# Side-chain replacements in an antibody Fv against a glutaredoxin domain-containing protein

Target, a glutaredoxin domain-containing protein from Verrucomicrobiota: MHGLNRKIGDSPTTFIVALLHPFSLTSIVMNTPILYIKSGCPWCTEALSFFSANNVRLETREVRSNKAFMEQMVKHSNQTKTPTFVHGQFVVADFDIGEFKAALNQAPAVKAELGL

Starting Fv: VH: EVQLVESGAEVKKPGASVKVSCKASGYTFTNTYIHWVRQAPGQRLEWMGWIDLKKGETKYSQKFQDRVTITRDTSASTAYMELSSLRSEDTAIYYCARPKKSSDDDDDDDFHGKMSYWGQGTLVTVSS VL: QSALTQPASVSGSPGQSITISCTGTSSDIGGYNYVSWFQQHPGKAPKLMLYDVSNPRSGVSSRFSGSKSGNTASLTISGLQAEDEADYYCSSGTSDKTVVFGGGTKLTVL

Predicted complex (target, then binder):
């Protein structure tokens, strides 16, 4: 991944940066996006398939079985609907893939970070 | 990308039937309903009906219920609208539309008419 | 079943705010929160702007907002721009699991 020197947010992120060799690949480790989902949600299944097919690493948080995850999602989105994608200040709630892509087109820096 | 692609324009005589197709791509076809909406030139949008693509259940506008049939072919990801006994006032653009995804907890949201994706429209002209 | 009632036309100047009303009955707008608003430019299919009364579709400007009171829903467009000139339709789900559209409103930006 050449040419990307963008620092991702203020969140603590475990990363390795190889800065010392002129031929070293510079690795930038970003905060892992979070996808809030509900068990049995077919739109969540579609979203997971999309992100997997496009090699987008993310953390999945199931909100029916975990009250704290539901509270987190509501804090980000002001709603209880899934799927909800969170990456820093970029939040897309209650989406299908077409809606996610439309939101992403308005956030070109995030789009680039996700490799989309 | 999510797309709804309709069949080409049709010219029909009064009393004939027309069957418009709507091929969906970019999402799981049976996750949503398909609605049919028409618009005569210079006129308002008119809802014609919906189909539950998973179950095959339909609901029709009272205005059209005696002449419209909505069907699907799930293996082809295609919905169809057939309008019979055509009249000159049936000259219109016919749209298929897919609702915004349903609520996680209520699949029936699909019939509420929040149509987030639309086909390009099919002009049907009925002339003597 | 009657169409929802909208004004035939509304106009405003760039930078102003305008409101378009959509009046139904207790069997649709009054009884449910299933109001949608669509923008339609000439020769194009309708575009969903708002759903469930007030929720913007992803990618729709925050200049578009929605509300309802009783049997009347409202679309408000703030900071009018030339490209907002279009036809606007409301719709609602009904108690019979059908959909009804309003008659449409032509917005002119002067």
């Amino acid at each position: 991944m050449h040419g990307l020197n963008r620092k991702i947010g203020d969140s603590p992120t475990t990363f390795i940066v190889a800065l010392l060799h002129p031929f070293s690949l510079t690795s930038i480790v970003m905060n892992t996006p979070i996808l809030y989902i509900k068990s049995g949600c077919p739109w969540c299944t579609e979203a997971l398939s999309f992100f997997s097919a496009n090699n987008v690493r993310l953390e999945t948080r199931e909100v029916r079985s975990n009250k704290a995850f539901m509270e987190q999602m509501v804090k980000h989105s002001n709603q209880t609907k899934t799927p909800t994608f969170v990456h820093g200040q970029f939040v897309v709630a209650d989406f299908d893939i077409g809606e996610f892509k439309a939101a992403l087109n308005q956030a070109p820096a995030v789009k680039a970070e996700l490799g989309l | 990308e999510v797309q709804l692609v309709e069949s080409g324009a049709e010219v029909k005589k009064p009393g004939a039937s027309v069957k418009v197709s709507c091929k969906a791509s970019g999402y799981t076809f049976t996750n949503t309903y398909i609605h049919w909406v028409r618009q005569a030139p210079g006129q308002r949008l008119e809802w014609m009906g919906w189909i539950d693509l998973k179950k095959g259940e339909t609901k029709y506008s009272q205005k059209f219920q005696d002449r419209v049939t909505i069907t699907r072919d799930t293996s082809a990801s295609t919905a169809y609208m057939e309008l019979s006994s055509l009249r000159s006032e049936d000259t219109a653009i016919y749209y298929c539309a897919r609702p915004k995804k349903s609520s996680d907890d209520d699949d029936d949201d699909d019939f509420h008419g929040k149509m987030s994706y639309w086909g390009q429209g099919t002009l049907v002209t009925v002339s003597s | 079943q009657s169409a929802l009632t909208q004004p035939a036309s509304v106009s405003g100047s760039p930078g102003q705010s305008i409101t378009i009303s959509c009046t139904g009955t207790s069997s649709d707008i009054g009884g449910y929160n299933y109001v949608s608003w669509f923008q339609q430019h000439p020769g194009k299919a309708p575009k969903l702007m708002l759903y469930d009364v007030s929720n913007p579709r992803s990618g729709v400007s925050s200049r578009f907002s929605g509300s309802k009171s009783g049997n009347t829903a409202s679309l408000t467009i703030s900071g009018l721009q030339a490209e907002d000139e279009a036809d606007y339709y409301c719709s609602s789900g009904t108690s019979d699991k059908t959909v009804v559209f309003g008659g449409g409103t032509k917005l002119t930006v002067l």

The site spanned the target's helical Pro42, Trp43 and Glu99, a strand carrying Val92 and Ala93, and loops bearing Lys81, Thr82, Asp94, Phe95 and Asp96. It thus offered aromatic surface next to a cluster of acids.

All structures and changes in binding described here were computed, and none was measured. Numbering runs sequentially along each chain. Each trial was compared with the parent sequence, the best design up to that point.

## Heavy p.Thr32Gln

Heavy p.Thr32Gln, in CDR-H1, ranked level with the parent sequence and was not kept. Threonine had rested against target Trp43, whereas the longer glutamine found no lasting partner. As the pose shifted, heavy Lys100 gained packing on target Trp43 and Phe95, which may have offset the loss.

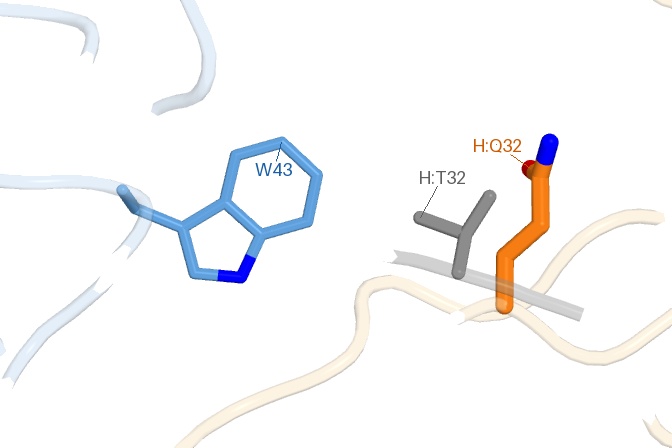
Heavy p.Thr32Gln beside target Trp43, with the old side chain gray, the new one orange and target residues blue. Here and below, any dashes link polar atoms that lie close in one sampled model; some don't hold up in repeat predictions, and the text doesn't count them.

## Heavy p.Lys100His

Computed binding went down with heavy p.Lys100His, in CDR-H3. Lysine had formed salt bridges with target Asp94 and Glu99 and a hydrogen bond to the Asp94 backbone. The variant could not be placed reliably, but histidine, shorter and mostly neutral, was probably a poor partner for these acids.

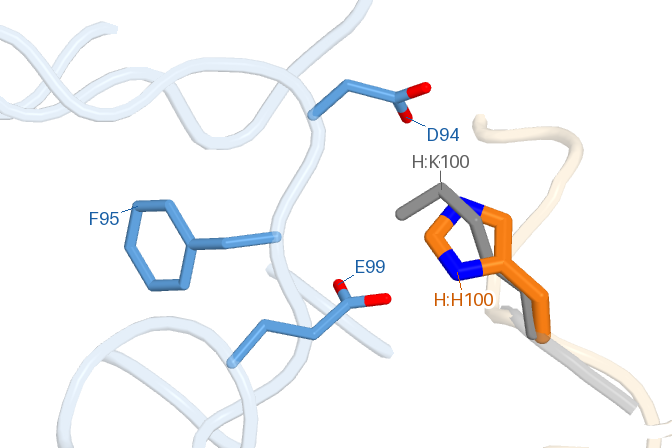
Heavy p.Lys100His with target Asp94, Phe95 and Glu99.

## Heavy p.Lys101Ala

Heavy p.Lys101Ala, in CDR-H3, gave a predicted gain and became the parent sequence. Lysine had lain against target Trp43, Pro83 and Asp94 through Asp96, bonding to the Thr82 backbone and pairing with Asp94. Alanine only grazed Trp43. However, the pose shifted and heavy Lys100 took over the Thr82 bond and packing on Trp43 and Asp94, giving up its Glu99 salt bridge. The neighbouring lysines may have been competing for a spot that one could fill.

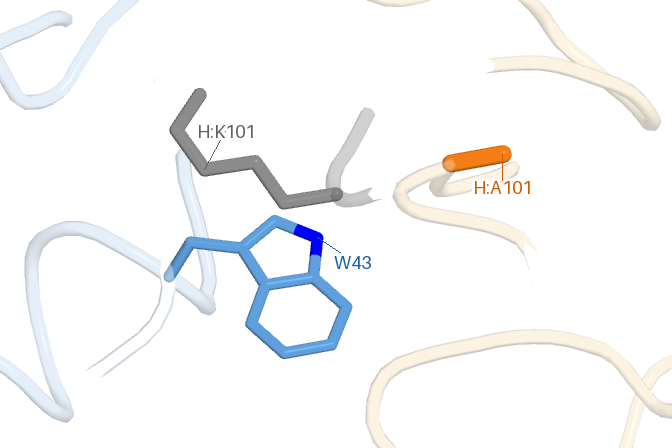
Heavy p.Lys101Ala near target Trp43, with the old binder laid onto the new pose.

## Heavy p.Ser116Arg

The design with heavy p.Ser116Arg, also in CDR-H3, scored above the parent sequence and replaced it. Serine had hydrogen-bonded to target Glu99. Arginine formed salt bridges with both Asp94 and Glu99 and bonded to the Asp94 backbone, its long, charged side chain apparently restoring the link that heavy Lys100 had given up. The pose shifted, bringing heavy Val2 and Tyr117 onto target Trp43.

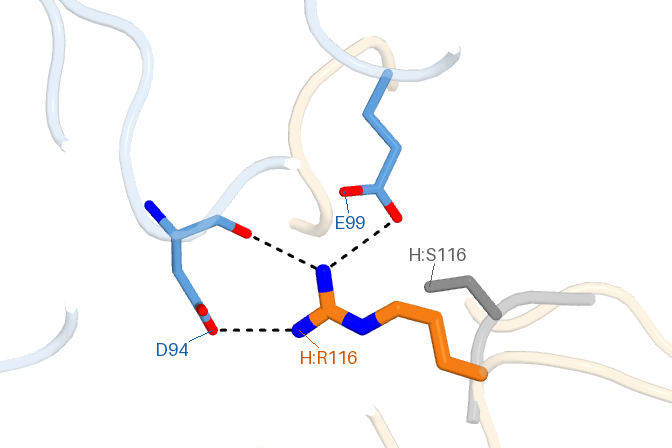
Heavy p.Ser116Arg with target Asp94 and Glu99.

## Heavy p.Ala101Lys

Restoring lysine through heavy p.Ala101Lys left computed binding essentially unchanged, so the parent sequence stayed. Like alanine, it bonded to target Trp43 through its own backbone, and it did not reclaim its former site. Heavy Asp105 gained a salt bridge with target Arg64, to no evident benefit.

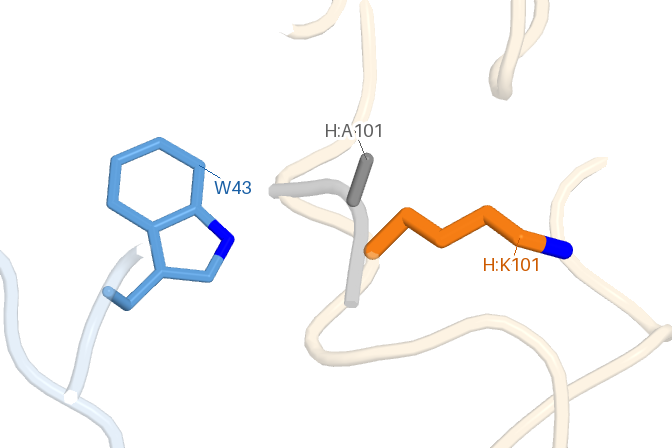
Heavy p.Ala101Lys beside target Trp43.

## Heavy p.Ala101Lys and light p.Arg57Tyr

Heavy p.Ala101Lys combined with light p.Arg57Tyr, in CDR-L2, ranked worse. In a different pose, heavy Lys101 traded the backbone bond to target Trp43 for its old place by Thr82 and Asp94. Light Tyr57 packed and hydrogen-bonded against target Glu99, where arginine had made a salt bridge. Since the lysine alone had made little difference, losing the arginine's charge was a plausible cause, though the new pose complicated that reading.

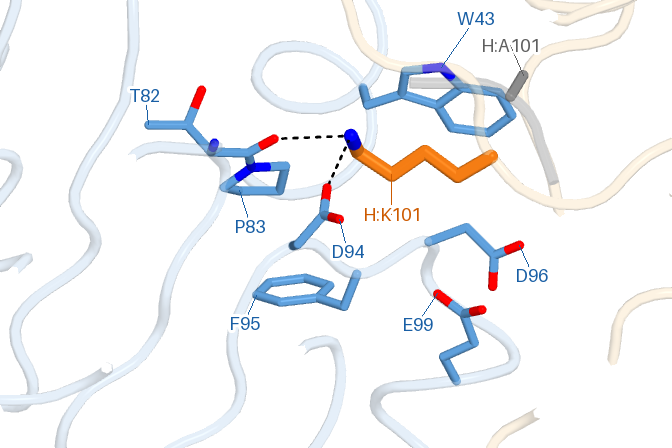
Heavy p.Ala101Lys with target Trp43, Thr82, Asp94 and nearby residues, the old binder laid onto the new pose.

## Heavy p.Phe29Tyr and heavy p.Ala101Lys

Pairing heavy p.Phe29Tyr, in CDR-H1, with heavy p.Ala101Lys raised computed binding, and both were carried forward. Phenylalanine had made no persistent contact, while tyrosine packed against target Pro42, as aromatic rings often do with proline. Heavy Lys101 kept the backbone bond to target Trp43, and heavy Asp105 again paired with target Arg64. The lysine alone had done the same without a gain, which pointed to the tyrosine.

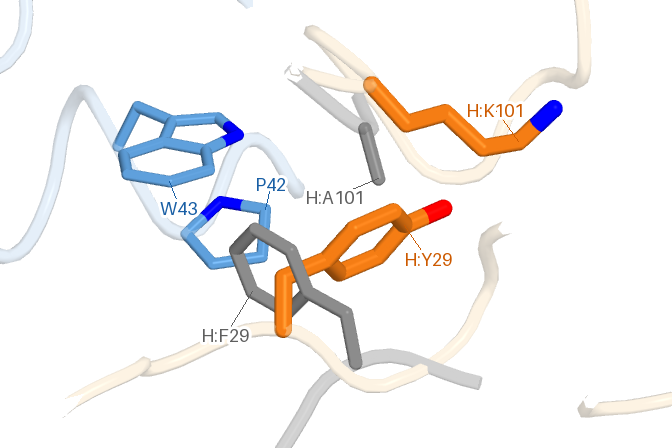
Heavy p.Phe29Tyr and p.Ala101Lys with target Pro42 and Trp43.

## Heavy p.Arg116Thr

A large predicted loss followed heavy p.Arg116Thr. Arginine's salt bridges to target Asp94 and Glu99 disappeared, as did its bond to the Asp94 backbone, and threonine merely brushed Asp96 and Glu99. In the shifted pose, heavy Lys100 also let go of target Thr82. A short, neutral side chain seemed unable to span the acids.

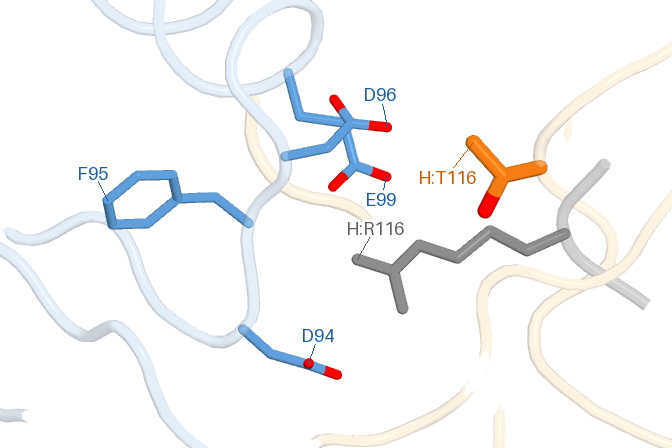
Heavy p.Arg116Thr with target Asp94, Phe95, Asp96 and Glu99.

## Heavy p.Lys100Asn

Heavy p.Lys100Asn scored far below the parent sequence. Lysine had laid its hydrocarbon stem along target Trp43 and Phe95, with its amine reaching Asp94 and the Thr82 backbone. Asparagine packed and hydrogen-bonded only with Trp43, suggesting that polarity could not substitute for length and charge.

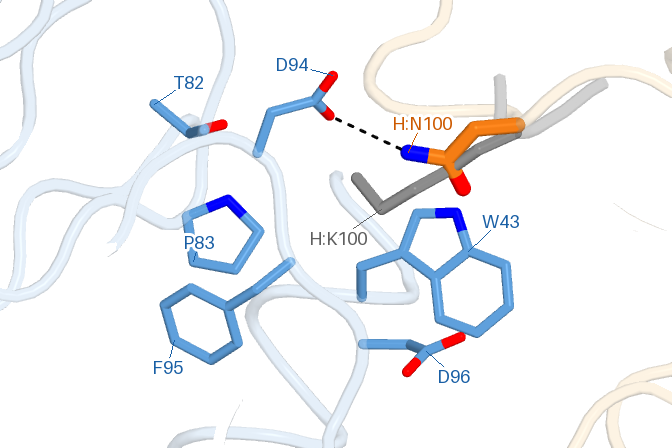
Heavy p.Lys100Asn with target Trp43, Thr82, Asp94 and Phe95.

## Heavy p.Arg116Ser

Reverting to serine with heavy p.Arg116Ser lowered computed binding. A hydrogen bond to target Glu99 replaced arginine's salt bridges and backbone bond, and the pose shifted, again parting heavy Lys100 from target Thr82. That remaining bond to Glu99 may explain why serine cost less than threonine.

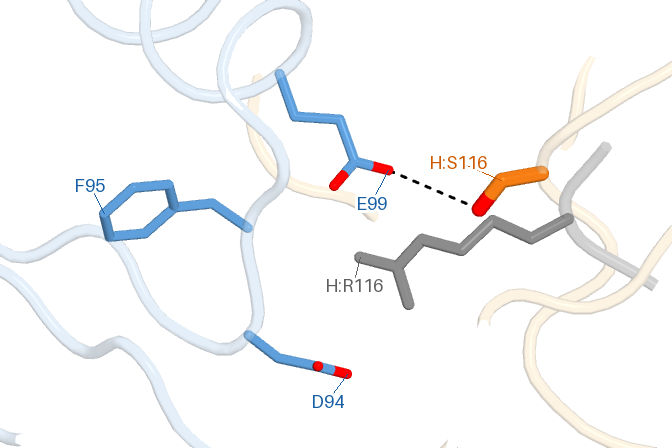
Heavy p.Arg116Ser with target Asp94, Phe95 and Glu99.

## Light p.Ser58Tyr

With light p.Ser58Tyr, in CDR-L2, the design ranked far worse. Serine had hydrogen-bonded to the backbone of target Ala93. Tyrosine lost that bond but packed on Val92, Glu99, Ala102 and Ala103, and bonded to the Ala103 backbone. The added contacts did not account for the drop, though the serine's bond at the strand may have mattered more.

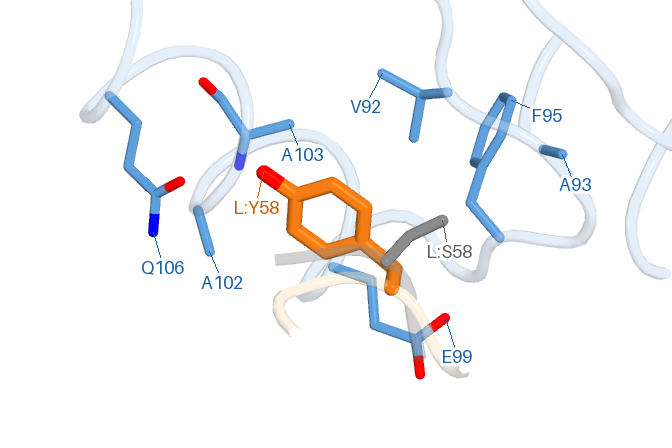
Light p.Ser58Tyr with target Val92, Ala93, Glu99, Ala102 and Ala103.

## Heavy p.Lys100Tyr

Computed binding fell steeply with heavy p.Lys100Tyr. No trustworthy pose emerged, so the new contacts were unknown. An uncharged ring could not reproduce lysine's salt bridge to target Asp94, and may have fitted poorly beside Trp43 and Phe95.

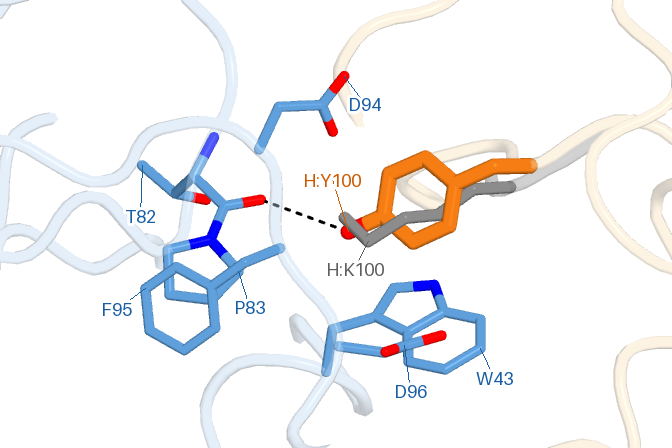
Heavy p.Lys100Tyr with target Trp43, Thr82, Asp94 and Phe95.

## Heavy p.Ser102Arg

Heavy p.Ser102Arg, in CDR-H3, brought a large predicted loss. Serine had only skimmed target Cys41, Trp43, Lys81 and Thr82. Arginine packed against Lys81 and paired with Asp94, while heavy Lys100 lost its Thr82 bond and Phe95 packing, bonding instead to the backbone of Asp94 and Phe95. Another cation at Asp94 may have displaced a better-placed one.

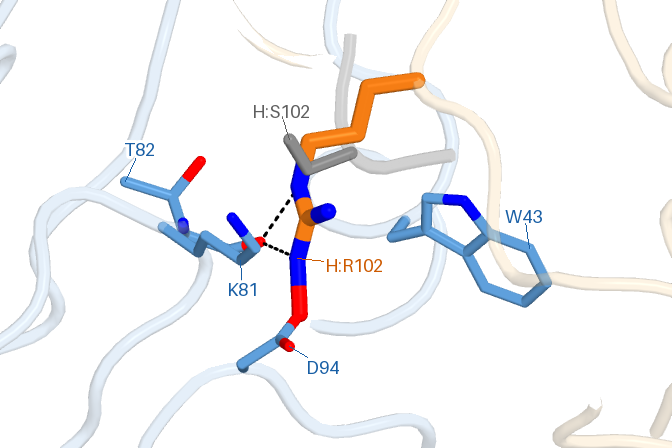
Heavy p.Ser102Arg with target Trp43, Lys81, Thr82 and Asp94.

## Light p.Ser58Ile

The light p.Ser58Ile variant scored below the parent sequence. Isoleucine packed on target Val92, Ala93 and Glu99 but had no hydroxyl to bond with the Ala93 backbone. As with tyrosine, extra packing apparently failed to repay that loss.

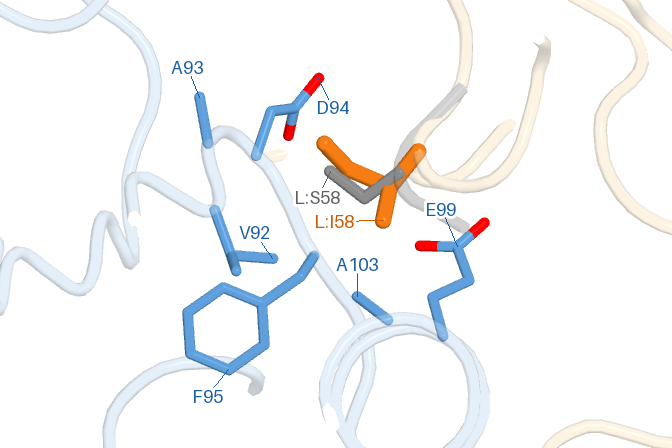
Light p.Ser58Ile with target Val92, Ala93 and Glu99.

## Light p.Ser58Asp

Light p.Ser58Asp ranked far worse, and its pose was too uncertain to read. Unlike serine, a charged aspartate cannot donate a side-chain hydrogen bond to the target Ala93 backbone, and it may also have been repelled by target Asp94 and Glu99.

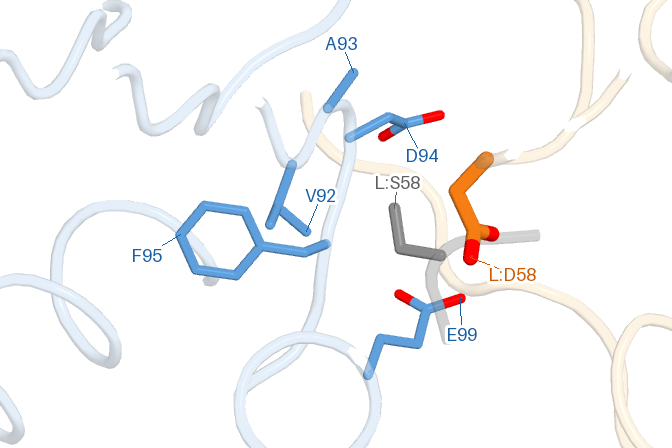
Light p.Ser58Asp with target Ala93, Asp94 and Glu99.

## The resulting design

The best design came from the trial pairing heavy p.Phe29Tyr with p.Ala101Lys. It ranked far better than the start, with a moderately confident predicted interface. Because heavy Lys101 had been removed and then restored, the net replacements were heavy p.Phe29Tyr and p.Ser116Arg.

Final Fv: VH: EVQLVESGAEVKKPGASVKVSCKASGYTYTNTYIHWVRQAPGQRLEWMGWIDLKKGETKYSQKFQDRVTITRDTSASTAYMELSSLRSEDTAIYYCARPKKSSDDDDDDDFHGKMRYWGQGTLVTVSS VL: QSALTQPASVSGSPGQSITISCTGTSSDIGGYNYVSWFQQHPGKAPKLMLYDVSNPRSGVSSRFSGSKSGNTASLTISGLQAEDEADYYCSSGTSDKTVVFGGGTKLTVL

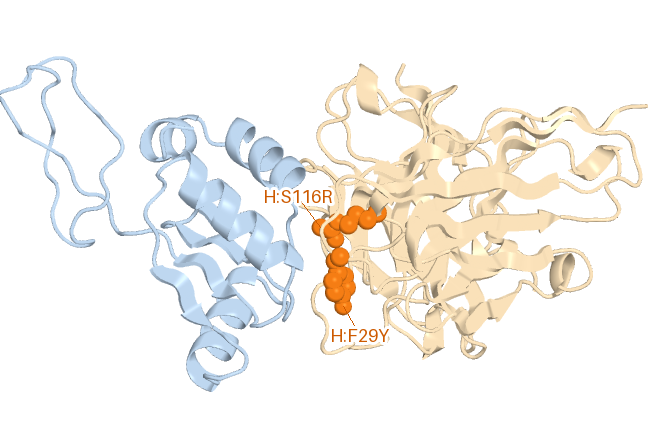
The final complex, with the target pale blue, the binder pale orange and side chains that differ from the start as orange spheres.

## What the target wanted from a binder

The predictions favored long, positive side chains in particular places: lysine at heavy 100, reaching past target Trp43 and Phe95 to Thr82 and Asp94, and arginine at heavy 116, spanning Asp94 and Glu99. Arginine at light 57 also seemed worth keeping, on less direct evidence. Around this core they favored tyrosine at heavy 29 against target Pro42, and a small hydrogen-bond donor, serine, at light 58 for the target Ala93 backbone. Heavy 101 accepted alanine or lysine once heavy Arg116 was present.

They disfavored neutral replacements at heavy 100 and 116, bulky or acidic residues at light 58, and an extra arginine at heavy 102. More contacts or more positive charge did not by themselves improve computed binding.